# Designing a nanobody against a hemerythrin-like protein

The target is a hemerythrin-like domain-containing protein from Bacteroidota.

Target sequence: MEGTEIYQIMEKIRWKKEYSSGLNYLDNHRRNYLEIVNELIDIINRKNSTTRLPIVFHRLGFYIEDYFAKKEMAIRDSPTIQLSDYKKEHQRLTGRINEFQEQFRRGDKEICQEMADFMIRWFEEYITRFGPEAPDYMRSKGFE

Starting nanobody, numbered sequentially: EVQLVESGGGLVQAGGSLRLSCVASGITISNLLLAWYRQPPGNERDWVATIFRRYITYADSVKGRFTVSRDNAKNTLYLQMNSLEPEDTATYYCWDDKSDIWGQGTLVTVSS

A model of the two together, with the target as the first chain:
């Protein structure tokens, strides 16, 4: 039995109304992102990073490759959306995730907490920073 | 009931090839995230490769030598292992993310 220390359990992220973009396509991707965060939280709480962390990196790689490219393509012709601002934020996530993956490959197994904290902050900053311009434009192009 | 059954393991000389199969029942694998793991004797289980749809990632130690594929009609995941080395000796397991189910494993022994 460990001494008097209390083991802290990181709470999973629940969907909140303010996370919605008003467009199901974008909200489905936001839900997928948060599911990846919650997988990482499960690893933290179970201390099983060696087995499951490659799965988290796989999911993130797919999410980044599939979703960011599709969103950027969907808004690229908008006369009012600054595509470069979206690309910059997408690249900030991608770059940081690549750094975490390299740390893991070098044998650093204790990256999960910092990675989860980053992913949550990035998500909240991203959805706060951009207004309805992208979802509105995408809706006008037939996205639901 | 979900079951995963690995097969195709055996004894092979260094430089040789083997193809492992993982047959799933009780679940349809076509759009699932699936992975191969291996457990060398006396060691912890190591990740080998993951597949989701057409997106595949590999551990650095097996890149270029191992290939993952899936046959949806046969509900089967495959691991083609080429240029085998003694360090590849392990029990190989398939794993399904949705059910969090492991197979029973199939032993691969690579002799020098």
């Amino acid at each position: 039995m460990e001494g008097t220390e209390i083991y802290q359990i990181m709470e999973k992220i629940r969907w909140k109304k303010e996370y919605s973009s008003g467009l199901n396509y974008l909200d489905n991707h936001r839900r997928n992102y948060l599911e990846i965060v919650n997988e990482l939280i499960d690893i933290i709480n179970r201390k099983n990073s060696t087995t499951r962390l490659p799965i988290v990196f796989h999911r993130l790689g797919f999410y980044i490759e599939d979703y960011f490219a599709k969103k950027e393509m969907a808004i690229r012709d908008s006369p009012t959306i600054q595509l470069s601002d979206y690309k910059k934020e997408h690249q900030r996530l991608t770059g940081r995730i690549n750094e975490f993956q390299e740390q893991f490959r070098r044998g650093d197994k204790e990256i999960c907490q910092e990675m989860a904290d980053f992913m949550i902050r990035w998500f909240e900053e991203y959805i706060t920073r951009f207004g309805p311009e992208a979802p509105d434009y995408m809706r006008s192009k037939g996205f639901e | 009931e979900v079951q995963l059954v690995e097969s195709g393991g055996g004894l092979v000389q260094a430089g040789g090839s083997l193809r492992l199969s993982c047959v799933a029942s009780g679940i349809t694998i076509s759009n699932l995230l699936l992975a191969w793991y291996r457990q060398p004797p006396g060691n912890e289980r190591d990740w080998v490769a993951t597949i989701f749809r057409r997106y595949i990632t590999y551990a650095d130690s097996v890149k270029g030598r191992f290939t993952v594929s899936r046959d949806n009609a046969k509900n089967t995941l495959y691991l083609q292992m080429n240029s085998l080395e003694p360090e590849d000796t392990a029990t190989y397991y398939c794993w399904d993310d949705k059910s969090d189910i492991w197979g029973q494993g199939t032993l691969v022994t690579v002799s020098s």

All structures and binding effects described here are computed rather than measured.

## D100F

Problem: Does the D100F design hold on to the target more tightly than its parent, the starting nanobody?

Solution: Seemingly not; its predicted grip loosens greatly. Binder Asp100, in CDR3, forms a salt bridge with target Arg52. With Phe100, no reliable binding pose emerges, plausibly because an uncharged ring cannot replace that pairing. Asp100 stays.

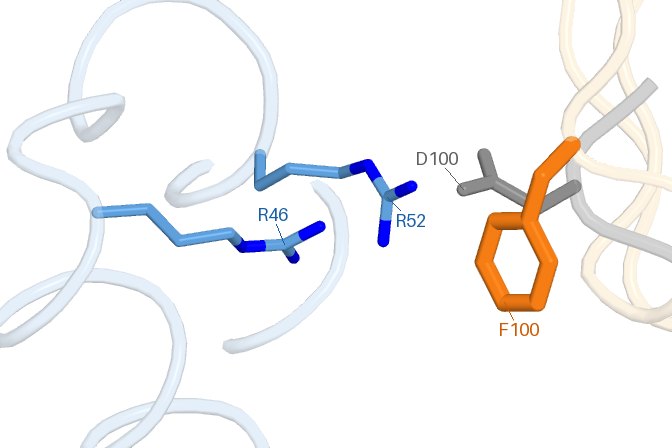
D100F is overlaid on the parent's pose near target Arg46 and Arg52, with the old side chain gray, the new one orange and target residues blue. The close-ups each come from a single predicted structure, whose polar contacts are dashed; the description keeps to bonds found in a majority of the models.

## Y55W

Problem: Does the nanobody bind better with Y55W?

Solution: No, it is predicted to bind far worse. Binder Tyr55, in CDR2, lies against target His58, Gly61, Phe62 and Glu65, and its backbone hydrogen-bonds to His58. The Trp55 design cannot be placed with confidence. The larger double ring may fit this helix surface poorly, and Tyr55 remains.

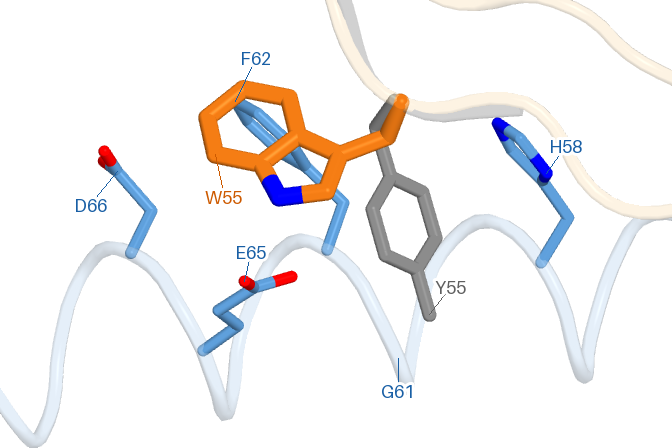
Y55W is overlaid on the parent's pose beside target His58, Gly61, Phe62, Glu65 and Asp66.

## L33I

Problem: What happens to affinity when L33I is introduced?

Solution: Predicted affinity falls sharply. Binder Leu33, in CDR1, touches target Ile55, His58 and Arg59, whereas Ile33 reaches only Arg59. Isoleucine is equally large but branches nearer the backbone, which seems to cost useful packing in this parent. The change is dropped.

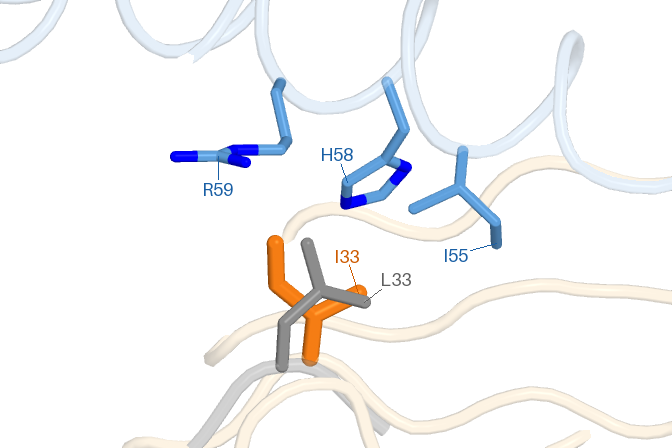
L33I is shown with target Ile55, His58 and Arg59.

## F52E

Problem: Would F52E make the nanobody worse at binding or better?

Solution: Better, by prediction. Binder Phe52, in CDR2, contacts only target Phe62. Glu52 keeps that contact, rests against and hydrogen-bonds to target His58, and forms a salt bridge with target Arg59. These polar gains apparently outweigh the loss of the backbone hydrogen bond from binder Tyr55. This design becomes the parent.

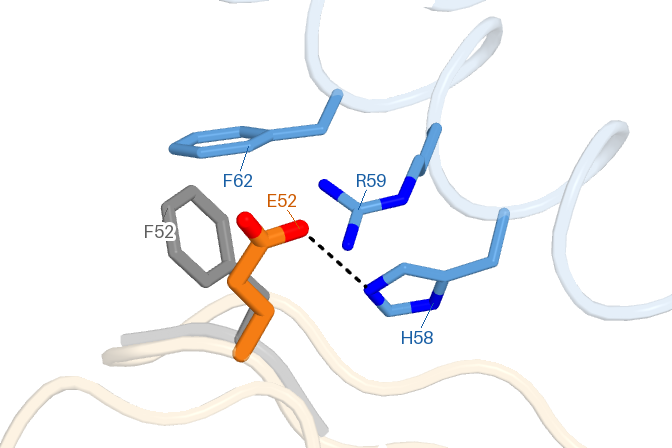
F52E is shown with target His58, Arg59 and Phe62.

## I56K

Problem: Does the I56K design lose affinity?

Solution: No, computed affinity is roughly preserved. Binder residue 56, in CDR2, only grazes target His58 as either isoleucine or lysine, so the added charge seems to find no partner. The parent keeps Ile56.

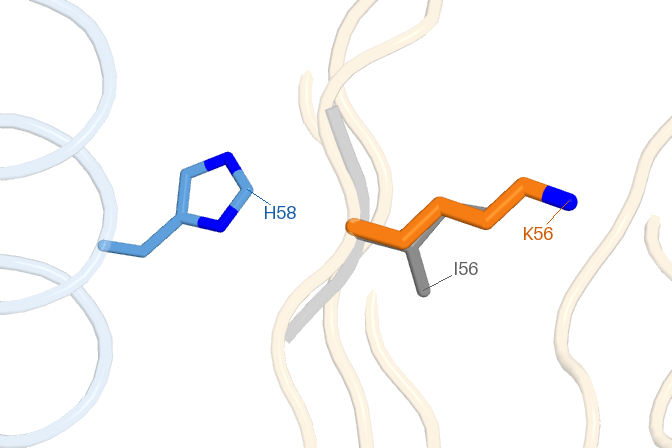
I56K is shown with target His58.

## T28N

Problem: Does T28N give the target a stronger partner than the parent?

Solution: No, an about equivalent one is predicted. Neither threonine nor asparagine at this CDR1 position makes lasting contact with the target, which probably explains the indifference. The change is not kept.

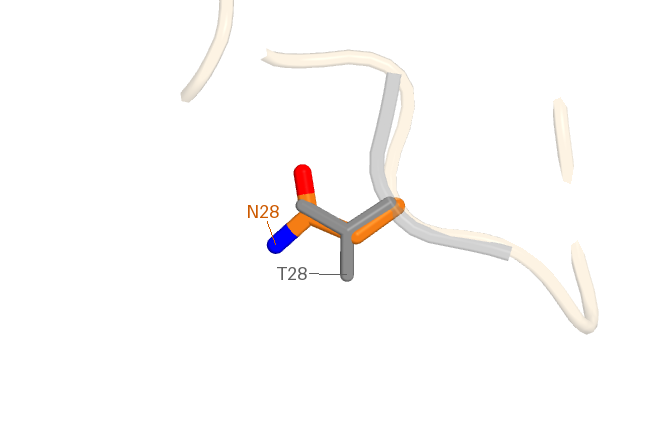
T28N is shown, with no target residue near enough to draw.

## E52I

Problem: Does the E52I design grip the target more tightly?

Solution: Seemingly not; its modelled grip is far looser. Binder Ile52 still touches target His58 and Phe62, but the hydrogen bond to His58 and the salt bridge to Arg59 disappear. Binder Tyr55 regains its backbone hydrogen bond without rescuing the design. Both phenylalanine and isoleucine trail glutamate, suggesting that this site rewards polar bonding beyond simple packing. Glu52 stays.

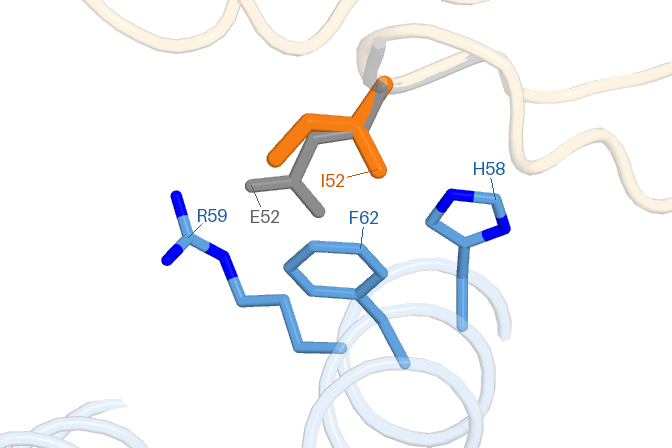
E52I is shown with target His58, Arg59 and Phe62.

## L33E

Problem: Is binding better with L33E?

Solution: No, predicted binding is much worse. Binder Leu33 sits against target Ile55, His58 and Arg59, while the Glu33 design yields no trustworthy pose. Although Arg59 might attract an acid, burying a charge beside nonpolar Ile55 is probably costly, as is losing leucine's shape. The parent is unchanged.

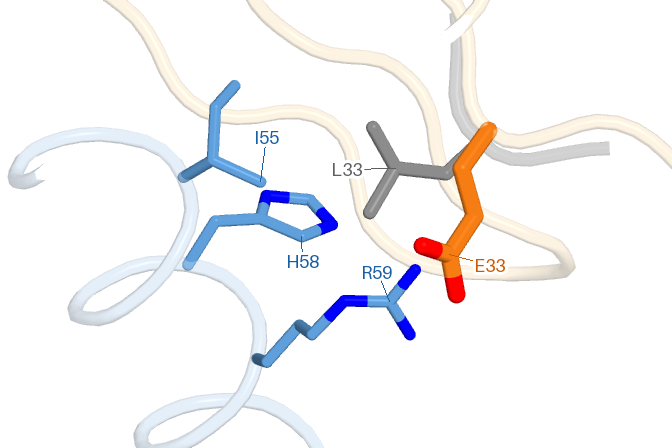
L33E is overlaid on the parent's pose beside target Ile55, His58 and Arg59.

## A35I

Problem: How does affinity respond to A35I?

Solution: Computed affinity falls steeply. Binder residue 35, in CDR1, only brushes target Ile55 before and after, but its neighbours suffer. Binder Leu33 loses its packing against target Arg59, binder Tyr37 against target Thr51, and binder Thr50 against target Ile55. The extra bulk likely crowds them out of position, so Ala35 is retained.

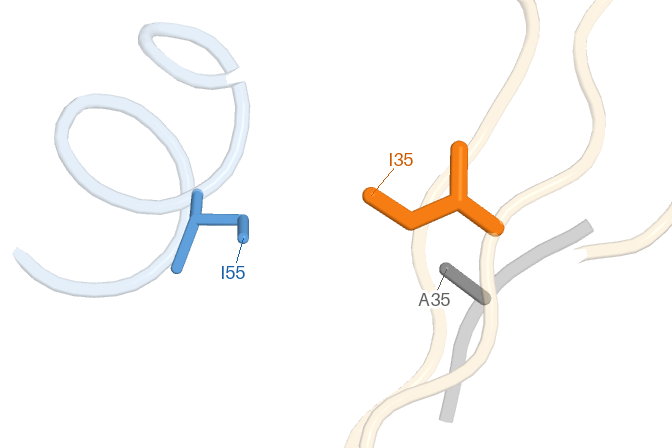
A35I is shown with target Ile55.

## D97F

Problem: Would D97F make binding worse or better?

Solution: Better, according to the prediction. Binder Asp97, in CDR3, forms a salt bridge with target Arg59 but lies near the negative charge of target Glu39. Phe97 gives up the bridge and rests against target Glu39, Ile55 and Arg59. Relief from repulsion and broader packing may together repay that loss. This design, which also carries Glu52, becomes the parent.

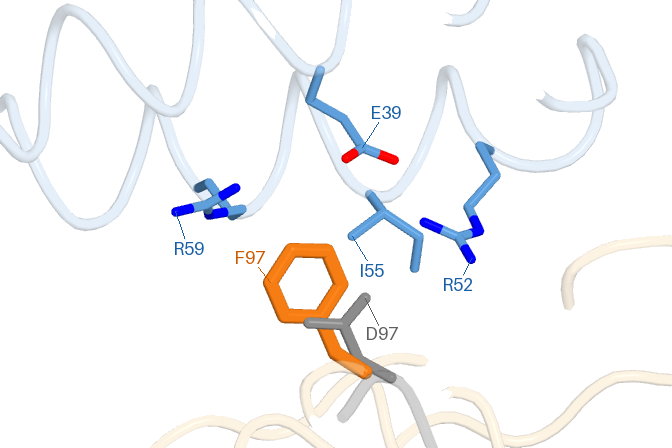
D97F is shown with target Glu39, Arg52, Ile55 and Arg59.

## L32S, L33I and F97H

Problem: Does a design combining L32S, L33I and F97H lose affinity?

Solution: No, it gains predicted affinity. Binder residue 32, in CDR1, has no stable target contact as leucine or serine. Binder Ile33 again keeps target Arg59 while losing Ile55 and His58. Binder His97 also leaves target Ile55, but it still lies against Glu39 and Arg59 and now hydrogen-bonds to both. Meanwhile, binder framework residue Tyr37 picks up contact with target Ile55.

Histidine can both donate and accept hydrogen bonds, which plausibly suits a site between opposite charges. Still, no single change can take the credit, and the contacts do not settle why L33I, so harmful alone, is tolerated here. All three changes pass into the new parent.

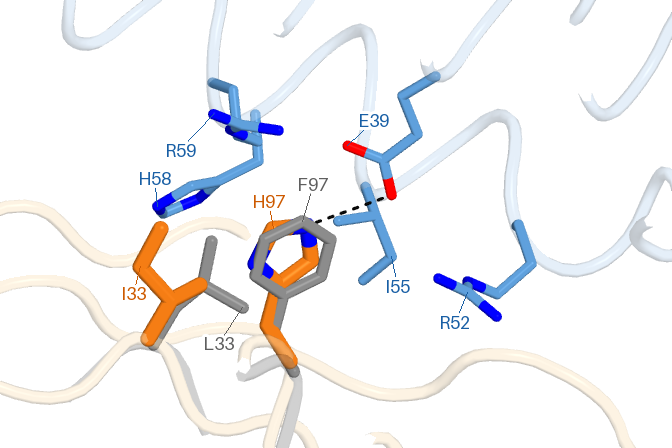
F97H and L33I are shown with target Glu39, Arg52, Ile55, His58 and Arg59.

## Y55Q

Problem: Does Y55Q offer the target a stronger partner than the parent?

Solution: No, a far weaker one is predicted. Binder Gln55 keeps target His58 and Phe62 but loses tyrosine's contacts with Gly61 and Glu65. New packing of binder Arg53 against target Phe62 does not compensate. A slim, flexible amide probably covers this surface less well than a flat ring. Tyr55 stays.

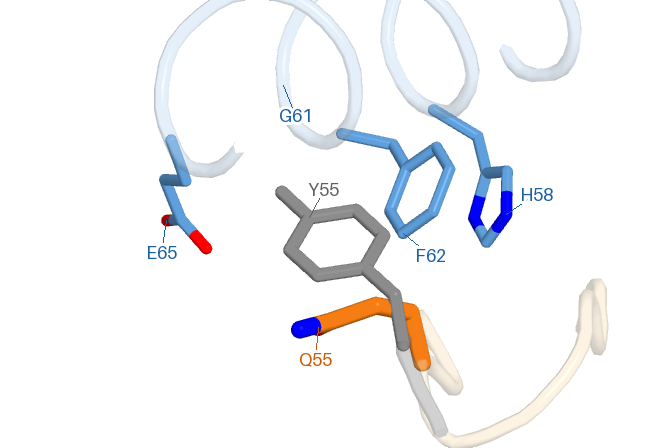
Y55Q is shown with target His58, Gly61, Phe62 and Glu65.

## T50Q

Problem: Does the T50Q design hold the target more firmly?

Solution: Seemingly not; its computed grip loosens. Binder Thr50, in CDR2, touches target Ile55 and His58, while Gln50 touches only His58. Binder Tyr37 also loses target Ile55, and binder Trp95 loses target Arg52. The longer side chain may disturb a snug patch suited to compact threonine, which is kept.

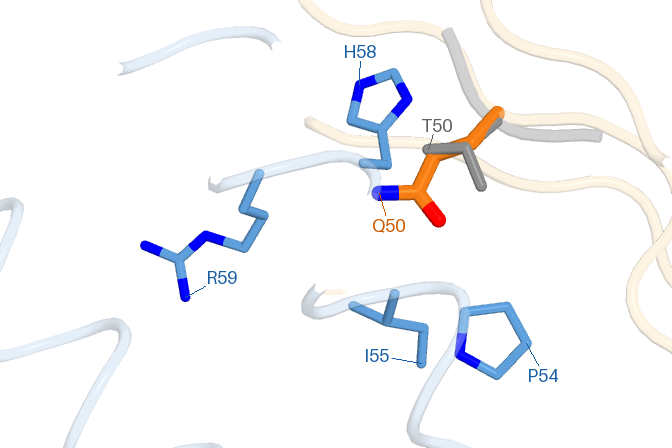
T50Q is shown with target Pro54, Ile55, His58 and Arg59.

## I56T

Problem: Does the nanobody bind better with I56T?

Solution: No, predicted binding is about the same. Binder Thr56 makes only glancing contact with target His58, as isoleucine and lysine do. This side chain appears to contribute little, and the parent stands.

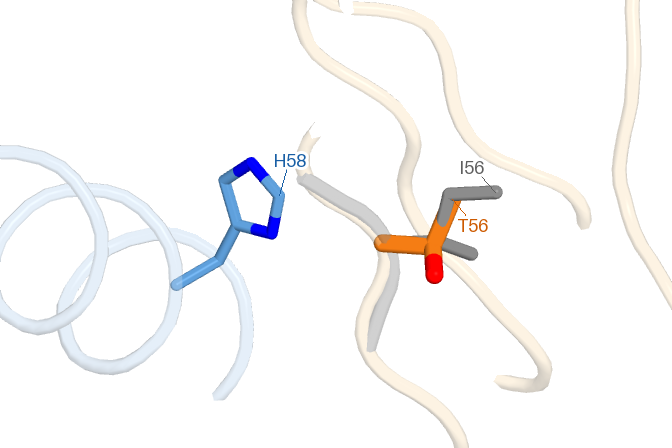
I56T is shown with target His58.

## Y55I

Problem: What happens to affinity with Y55I?

Solution: Predicted affinity falls. Isoleucine at binder position 55 retains target His58 and Phe62 but misses Gly61 and Glu65, and binder Arg53 again meets Phe62. Hydrophobicity alone apparently cannot replace tyrosine's shape. The loss is milder than with glutamine, a difference the contacts do not explain. Tyr55 remains.

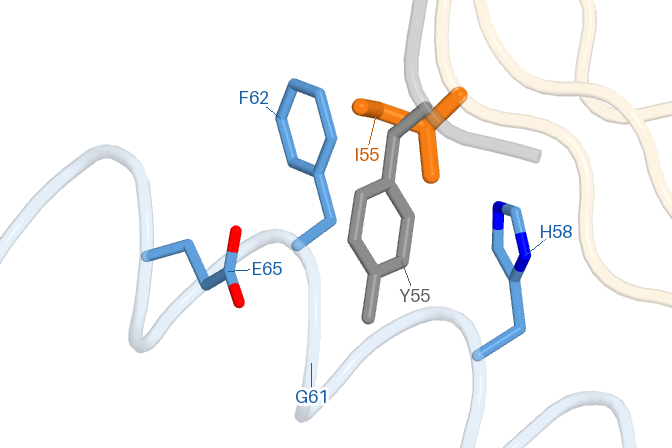
Y55I is shown with target His58, Gly61, Phe62 and Glu65.

## I51D

Problem: Would I51D leave the nanobody worse at binding or better?

Solution: Far worse, as modelled. Binder Ile51, in CDR2, scarcely touches target His58, yet the Asp51 design has no dependable pose. Direct contacts do not account for this. The position usually faces into a nanobody's core, so a charge might unsettle the loop. The change is discarded.

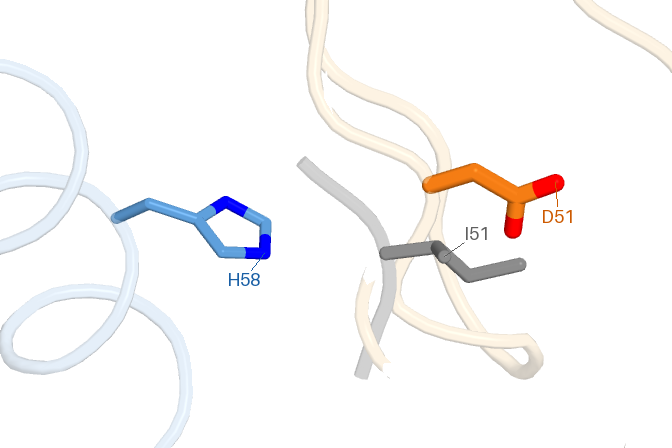
I51D is overlaid on the parent's pose beside target His58.

## The final design

The best design carries L32S, L33I, F52E and D97H, the last reached by way of phenylalanine. It is predicted to bind far better than the starting nanobody, with a confidently modelled interface.

Final sequence: EVQLVESGGGLVQAGGSLRLSCVASGITISNSILAWYRQPPGNERDWVATIERRYITYADSVKGRFTVSRDNAKNTLYLQMNSLEPEDTATYYCWDHKSDIWGQGTLVTVSS

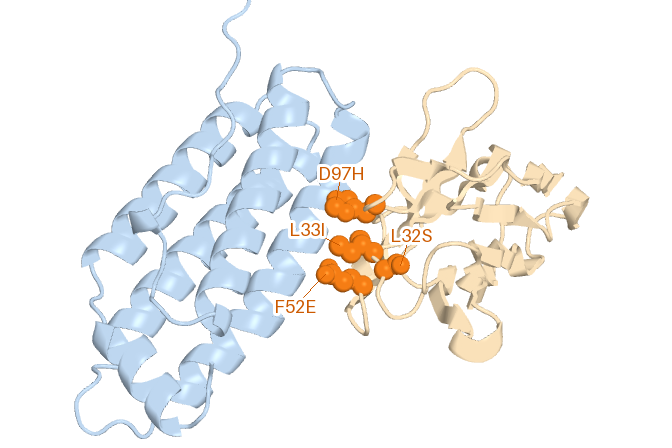
The final complex is shown with the target pale blue, the binder pale orange and side chains that differ from the start as orange spheres.

## What this target wants from a binder

The predictions favor well-placed polar groups around a closely packed helical patch at target Ile55, His58, Arg59 and Phe62. Binder Glu52 hydrogen-bonds to target His58, although its earlier salt bridge to Arg59 is absent from the final model. Binder Asp100 pairs with target Arg52. At binder position 97, a ring is favored over aspartate, and histidine links target Glu39 and Arg59 in the best combination.

For packing, the predictions favor tyrosine at binder position 55, compact threonine at 50 and small alanine at 35. Position 33 suits a branched nonpolar side chain, with isoleucine succeeding only alongside Ser32 and His97. Binder Tyr37, Trp47, Thr57 and Trp95 also line the interface, and binder Asp60 pairs with target Arg105, close to the like charge of binder Lys63. None of these is tested by a change.

The predictions argue against acids at binder positions 33 and 51, nonpolar replacements for Glu52 or Asp100, extra bulk at 35 or 50, and replacing Tyr55. The changes tried at peripheral positions 28 and 56 make little predicted difference.